# Mutating a nanobody against a Tn5 transposase dimerisation domain

How does a binder cover an oily patch that has positive charges along its edge? This site, on a Tn5 transposase dimerisation domain-containing protein from Flavobacteriaceae, sets aliphatic and aromatic helix faces beside arginines, a lysine and a loop with exposed backbone.

Target: MEVVIKLFLMRFAYAEPELEISSKSCFTEEEEEFLEHQIEQLEGKTEKQKNPYKQKDLKRYVWVIARLGGWKGYESKRHPGITTLWIGLKYFKAAMEGWTISRNVSTR

Starting nanobody: QVQLQESGGGLVQAGGSLRLSCAVSGITISTYDMYWYRQAPGKQRELVAIIDDGGDTVYADSAKGRFTISRDNTKNTVYLQMDNLKPEDTAVYYCNALNYRGSYWGQGTQVTVSS

The two are predicted to dock like this:
Amino acid sequence: MEVVIKLFLMRFAYAEPELEISSKSCFTEEEEEFLEHQIEQLEGKTEKQKNPYKQKDLKRYVWVIARLGGWKGYESKRHPGITTLWIGLKYFKAAMEGWTISRNVSTR
Amino acid sequence: QVQLQESGGGLVQAGGSLRLSCAVSGITISTYDMYWYRQAPGKQRELVAIIDDGGDTVYADSAKGRFTISRDNTKNTVYLQMDNLKPEDTAVYYCNALNYRGSYWGQGTQVTVSS
Repeated sequence: MEVVIKLFLMRFAYAEPELEISSKSCFTEEEEEFLEHQIEQLEGKTEKQKNPYKQKDLKRYVWVIARLGGWKGYESKRHPGITTLWIGLKYFKAAMEGWTISRNVSTR
Repeated sequence: QVQLQESGGGLVQAGGSLRLSCAVSGITISTYDMYWYRQAPGKQRELVAIIDDGGDTVYADSAKGRFTISRDNTKNTVYLQMDNLKPEDTAVYYCNALNYRGSYWGQGTQVTVSS
């Protein structure tokens, strides 16, 4: 199932931080655009509260998925667990549906 | 040589319980995410439950509240406790171990739930 593969890749990306896995392994360009919006909304004012990963790196968007699932980010020595990512993916899917509808209305 | 051997399946009445075991040899499961899948005749294989190497769990909606995945790393074994079984739970149940090094599957154990 596609969801299980995404969960694996997201956990693997954090388990092997020296490897850079492409964000395209899990997300479309449209999904990445939405996730960039979410990064701006989720970041705090301090450097440790900011997303430390570059565009195209899967870890950048796993940070968002995990935060949506309740992961604390900068406070944690623990990378996000499977439950957190599962919950985050559910929220992300619902939010993407709303994002896509809004964009289609405005551009049509 | 990696082997995953499921056991504990069988015939049970609706409302009953079964406990599946997945005994693993050839790898140490402590660094693996462990999965239960099931496949009914004519259907695609579907996820039932996940337990990661840290003990966090995920359940498919059809299993939530009725099934419990657990692991015992000292026995190199994963379990699926299935309570309040329903005829729609009838399927072959498969164990799967996954990490970045590989994916390994068992041959499955049949669970049949009669009304």

All structures here are modeled, so every effect on binding is a prediction rather than a measurement. Both chains are numbered sequentially, without an antibody numbering scheme. Each variant mutates the incumbent, the best nanobody so far, and is compared with it.

## D33→E + T57→L

D33 in CDR1 forms a salt bridge with target R11, while T57 in CDR2 makes a backbone hydrogen bond to target T83. The predicted effect is strongly negative, with no reliable binding pose. Glutamate keeps the charge, so its extra length may be the trouble, though the leucine could also be responsible.

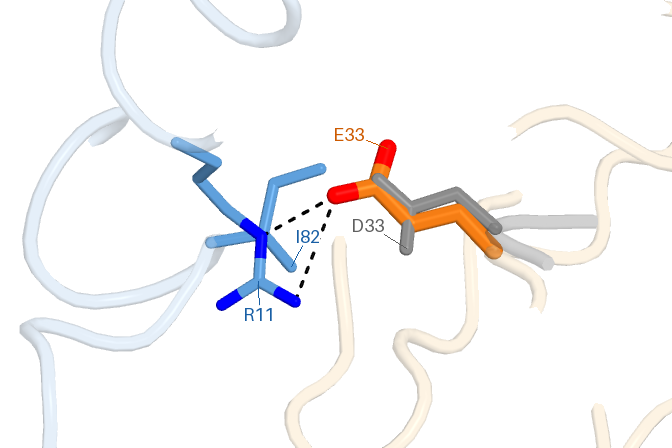
D33→E beside target R11 and I82, with the old side chain gray, the new one orange and target residues blue. In every panel, a dashed line is a polar contact in that particular model; a bond that most other predictions lack is treated as absent in the text.

## D33→S + G54→D + L98→S

D33 pairs with target R11, G54 in CDR2 has no steady partner, and L98 in CDR3 rests against target F8. Predicted binding is greatly reduced, and the model cannot place the nanobody confidently. Two small polar serines may surrender too much contact along the target's first helix.

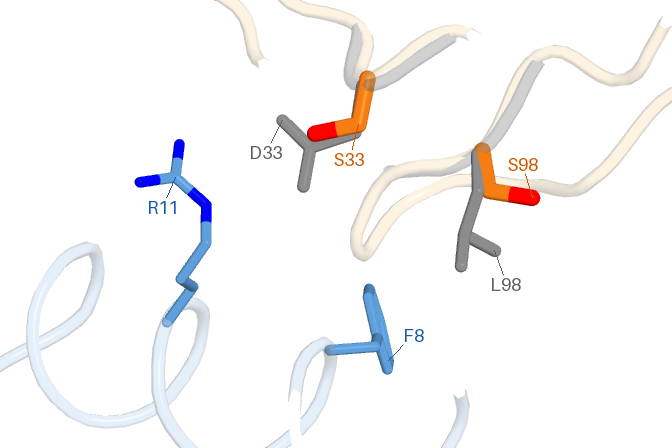
D33→S and L98→S with target F8 and R11, the variant overlaid on the earlier design's pose.

## D52→E + D56→N + V58→F

All three sit in CDR2. D52 touches target R11 and I82, forming a salt bridge with the first and a hydrogen bond to the backbone of the second. D56 pairs with target R78, and V58 lies against target I82 and W86. The combination is predicted to be severely damaging, and no dependable pose emerges. Two larger side chains might crowd this region.

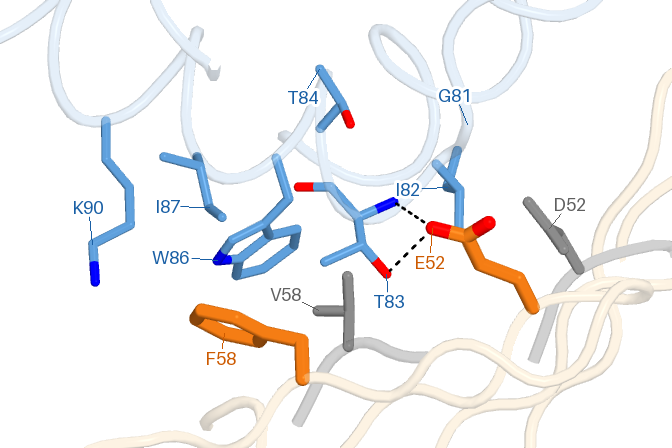
D52→E and V58→F with target G81, I82, T83, T84, W86, I87 and K90.

## D52→S + N99→A

D52 links target R11 and I82, whereas N99 in CDR3 only grazes target F8. This variant is expected to reduce affinity sharply, and its placement is uncertain. Serine lacks aspartate's charge and reach, making position 52 the likelier cause.

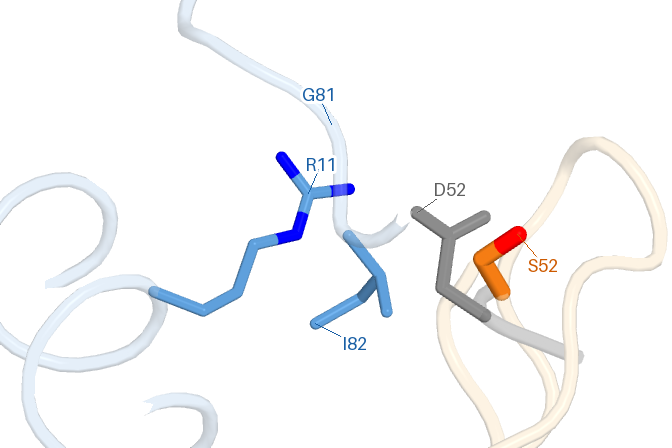
D52→S near target R11, G81 and I82.

## G54→R + Y100→F

G54 makes no lasting contact, and Y100 in CDR3 leans on target F12. Predicted binding is improved, so this variant becomes the incumbent. F100 keeps that contact, and R54 donates a hydrogen bond to the backbone of target H79. However, R54 also approaches the like charges of target R11 and R78, and binder D56 loses its salt bridge. These mixed changes leave the source of the gain unclear.

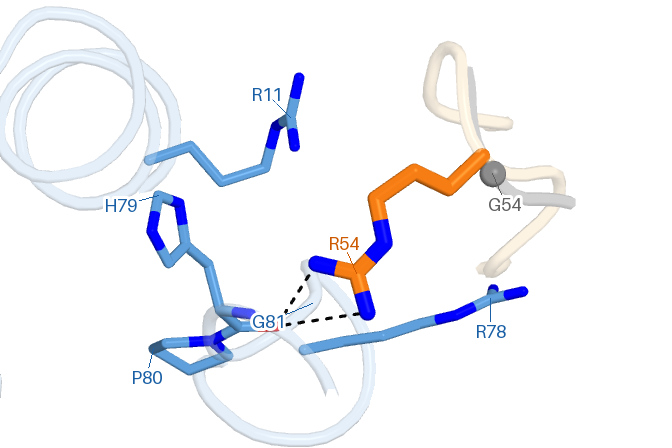
G54→R with target R11, R78, H79, P80 and G81.

## D52→E + N99→S

D52 still engages target R11 and I82, and N99 brushes target F8. The predicted effect is negative. Both replacements reproduce the old contacts, which therefore do not explain the loss. Glutamate may have to bend unfavorably to reach the same partners.

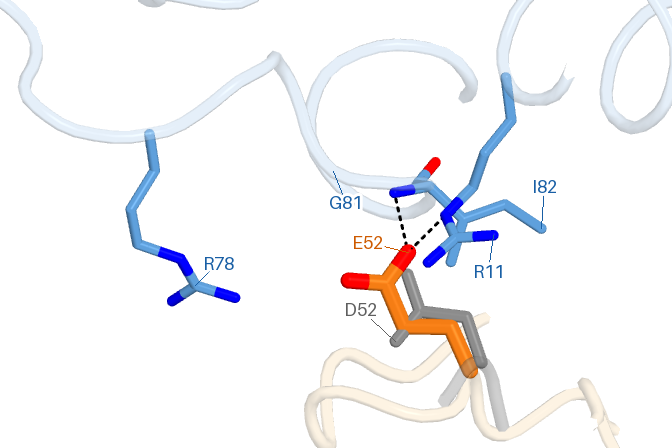
D52→E with target R11, R78, G81 and I82.

## D56→E + F100→M

D56 now only skims target G81, I82 and T83, while F100 rests on target F12. The pair is predicted to be tolerated, with no clear gain, and the incumbent stays. E56 reaches target R78 for a salt bridge, touches G81 and hydrogen-bonds to the I82 backbone. M100 contacts target F8 as well as F12. Extra contacts need not mean better predicted binding, perhaps because ordering flexible side chains has a cost.

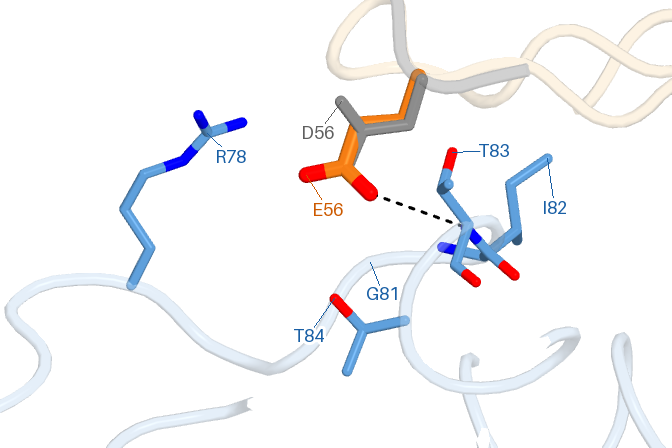
D56→E with target R78, G81, I82, T83 and T84.

## D56→E + T57→L + F100→E

D56 lies loosely beside the target loop, T57 bonds through its backbone to target T83, and F100 meets target F12. Together the mutations are expected to reduce affinity. L57 and E100 keep those contacts. E56 again engages target G81 and the I82 backbone, this time without the R78 salt bridge. Nothing here identifies a culprit.

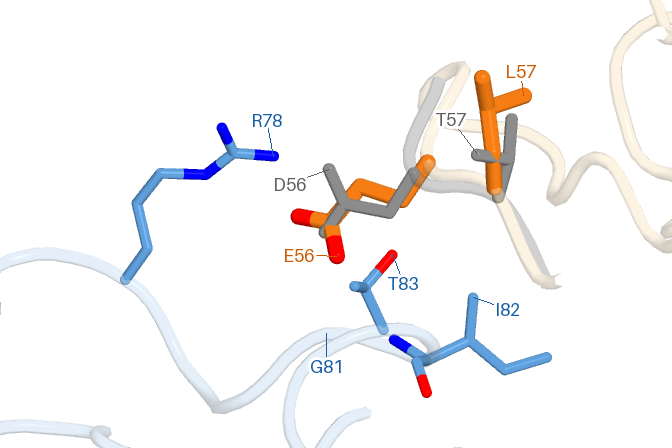
D56→E and T57→L with target R78, G81, I82 and T83.

## R54→D + D56→N

R54 bonds to the backbone of target H79 close to two target arginines, and D56 makes only glancing contacts. Predicted binding is reduced, and the pose becomes unreliable. An acid seems a natural partner for those arginines, but the binder already has D52 and D53 next door, and another may overload the loop with negative charge.

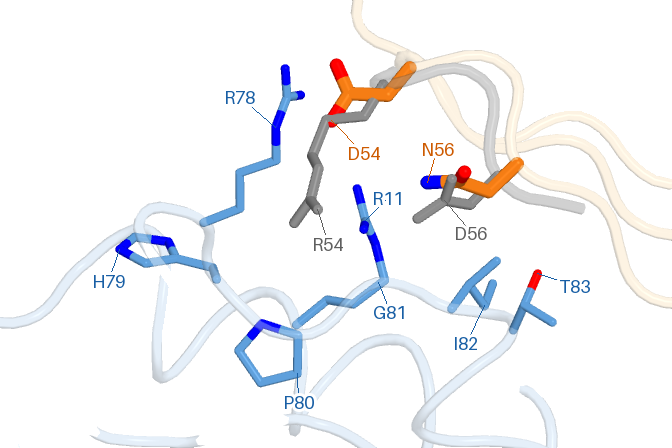
R54→D and D56→N with target R11, R78, H79, P80, G81, I82 and T83.

## D33→L + D56→E

D33 holds its salt bridge to target R11, while D56 hardly touches the target. The predicted effect is strongly positive, and both mutations enter the incumbent. L33 packs against target F8, and E56 contacts target G81 and I82, bonding to the latter's backbone. Binder Y37, I50 and R54 gain contacts with target M1, V4 and R11, respectively, while D52 loses its packing against R11 but keeps the salt bridge.

Since D56→E brought no gain in earlier combinations, leucine is the likelier contributor, though it is not tested alone. Covering an aromatic ring may be worth more than another acid near target R11.

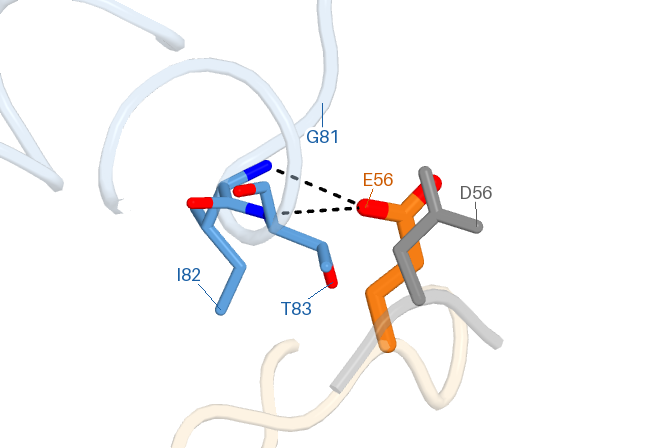
D56→E with target G81, I82 and T83.

## V58→A + F100→Y

V58 spans target I82 and W86, and F100 now touches target F8, L9 and F12. This pair is predicted to be damaging. A58 retains only target W86, Y100 merely brushes target F8, and binder N99 loses its packing there. Binder Y59 gains a backbone hydrogen bond with target W86, and L98 reaches target V4, but these apparently cannot offset the thinner hydrophobic cover.

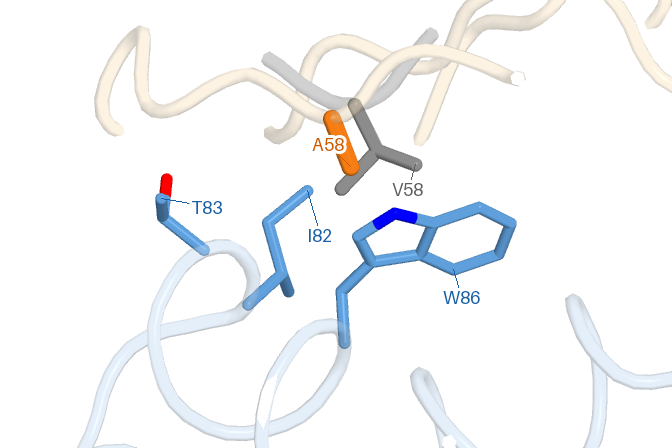
V58→A with target I82, T83 and W86.

## E56→D + T57→L + F100→E

E56 engages target G81 and I82, T57 bonds to target T83, and F100 covers target F8, L9 and F12. The variant is expected to enhance affinity and takes over as incumbent. D56 touches the target only lightly, L57 preserves the backbone bond, and E100 contacts just target F12. Binder R54 and N99 lose their packing against target R11 and F8.

The contacts do not explain the gain. T57→L + F100→E also appeared in a variant with reduced predicted binding, which carried D33 and E56, so the surrounding residues seem to matter.

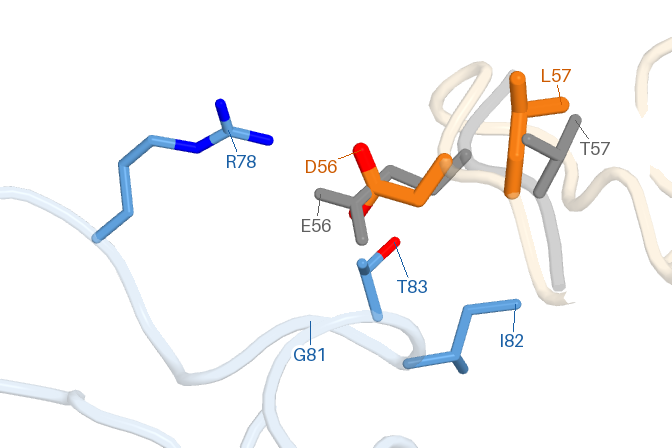
E56→D and T57→L with target R78, G81, I82 and T83.

## D56→F + L98→V

D56 skirts target R78, G81, I82 and T83, while L98 sits against target I5 and F8. Predicted binding is greatly reduced, without a trustworthy pose. Valine may be too short to reach the helix, or phenylalanine too bulky beside the loop.

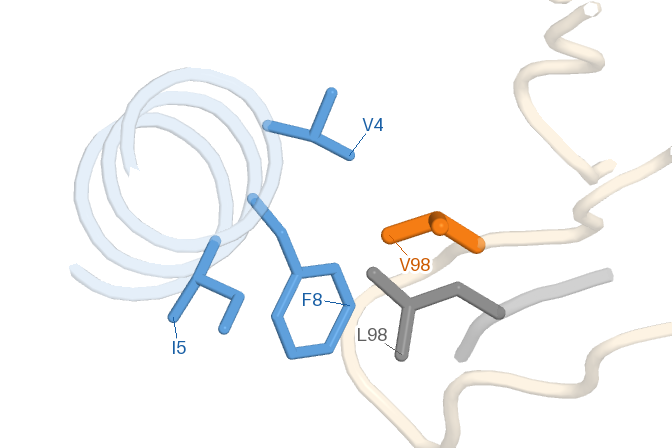
L98→V with target V4, I5 and F8.

## I50→Y + V58→A

I50 in CDR2 contacts target V4 and I82, and V58 contacts target I82 and W86. The predicted effect is heavily negative, and the model finds no convincing placement. Enlarging one side chain while shrinking the other probably spoils their shared fit around target I82.

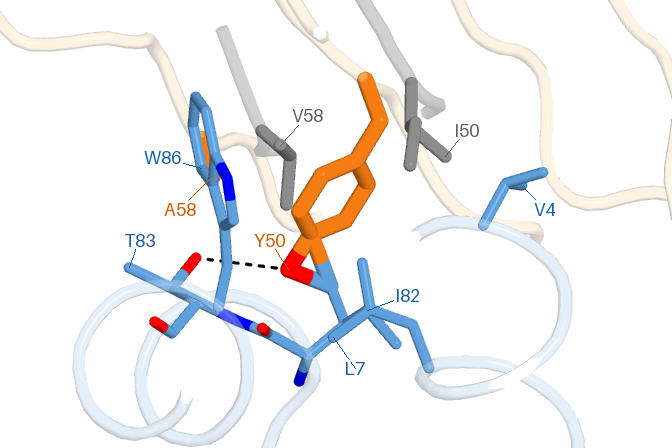
I50→Y and V58→A with target V4, L7, I82, T83 and W86.

## L33→I + Y59→R

L33 lies against target F8, and Y59 in CDR2 makes a backbone hydrogen bond with target W86. The mutations are expected to reduce affinity severely, leaving the pose unresolved. Isoleucine branches closer to the backbone than leucine and may fit poorly, or the new arginine may be repelled by the basic target surface.

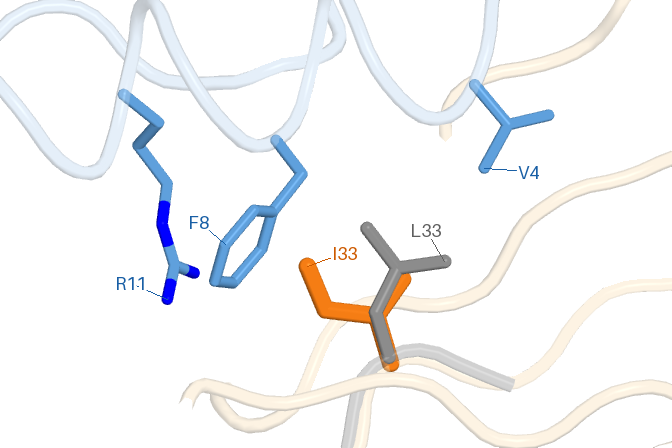
L33→I with target V4, F8 and R11, the variant overlaid on the earlier design's pose.

## R54→L + Y59→L

R54 bonds to the backbone of target H79, and Y59 to target W86. Predicted binding is essentially unchanged, so the incumbent remains. L54 packs against target R11, L59 only grazes target W86, and binder D56 settles against target I82. New packing and relief from charge repulsion may balance the lost hydrogen bonds.

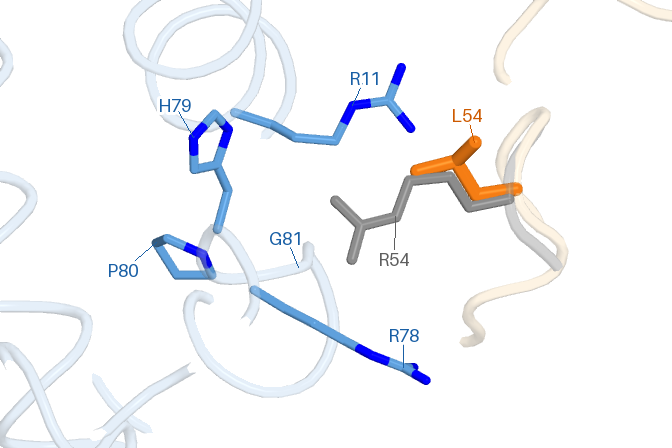
R54→L with target R11, R78, H79, P80 and G81.

## The resulting nanobody

The best design carries D33→L + G54→R + T57→L + Y100→E relative to the start. Its predicted binding is greatly improved, and its interface is modeled with confidence.

Final sequence: QVQLQESGGGLVQAGGSLRLSCAVSGITISTYLMYWYRQAPGKQRELVAIIDDRGDLVYADSAKGRFTISRDNTKNTVYLQMDNLKPEDTAVYYCNALNERGSYWGQGTQVTVSS

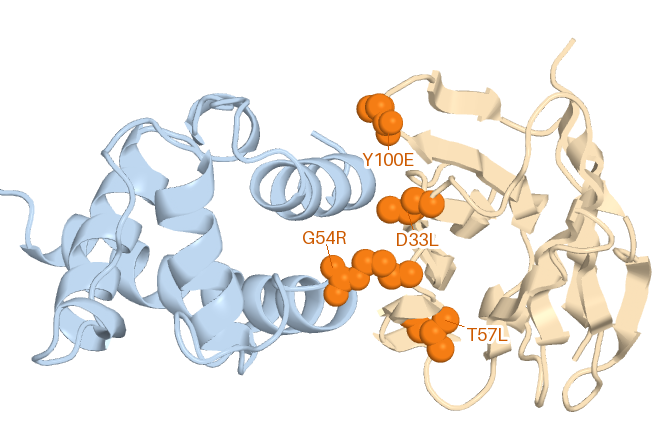
The final complex, with the target pale blue, the binder pale orange and side chains that differ from the start as orange spheres.

## What this target wants

The predictions favor a closely fitted hydrophobic surface. Binder L33 and L98 cover target F8, while Y35, L47, I50 and V58 together cover target V4, I82 and W86. Around this surface, binder D52 and D53 pair with target R11, and framework D61 pairs with target K90. Position 52 fares best as aspartate.

Binder positions 57 and 59 contribute backbone hydrogen bonds to target T83 and W86. Other positions allow some choice: arginine or leucine at 54, aspartate or glutamate at 56, and, depending on context, phenylalanine, methionine or glutamate at 100, beside target F12.

The predictions disfavor variants that shrink L98, resize I50 or V58, replace D52, swap L33 for isoleucine or put an acid at 54. These changes all came in combinations, so each individual warning remains an inference.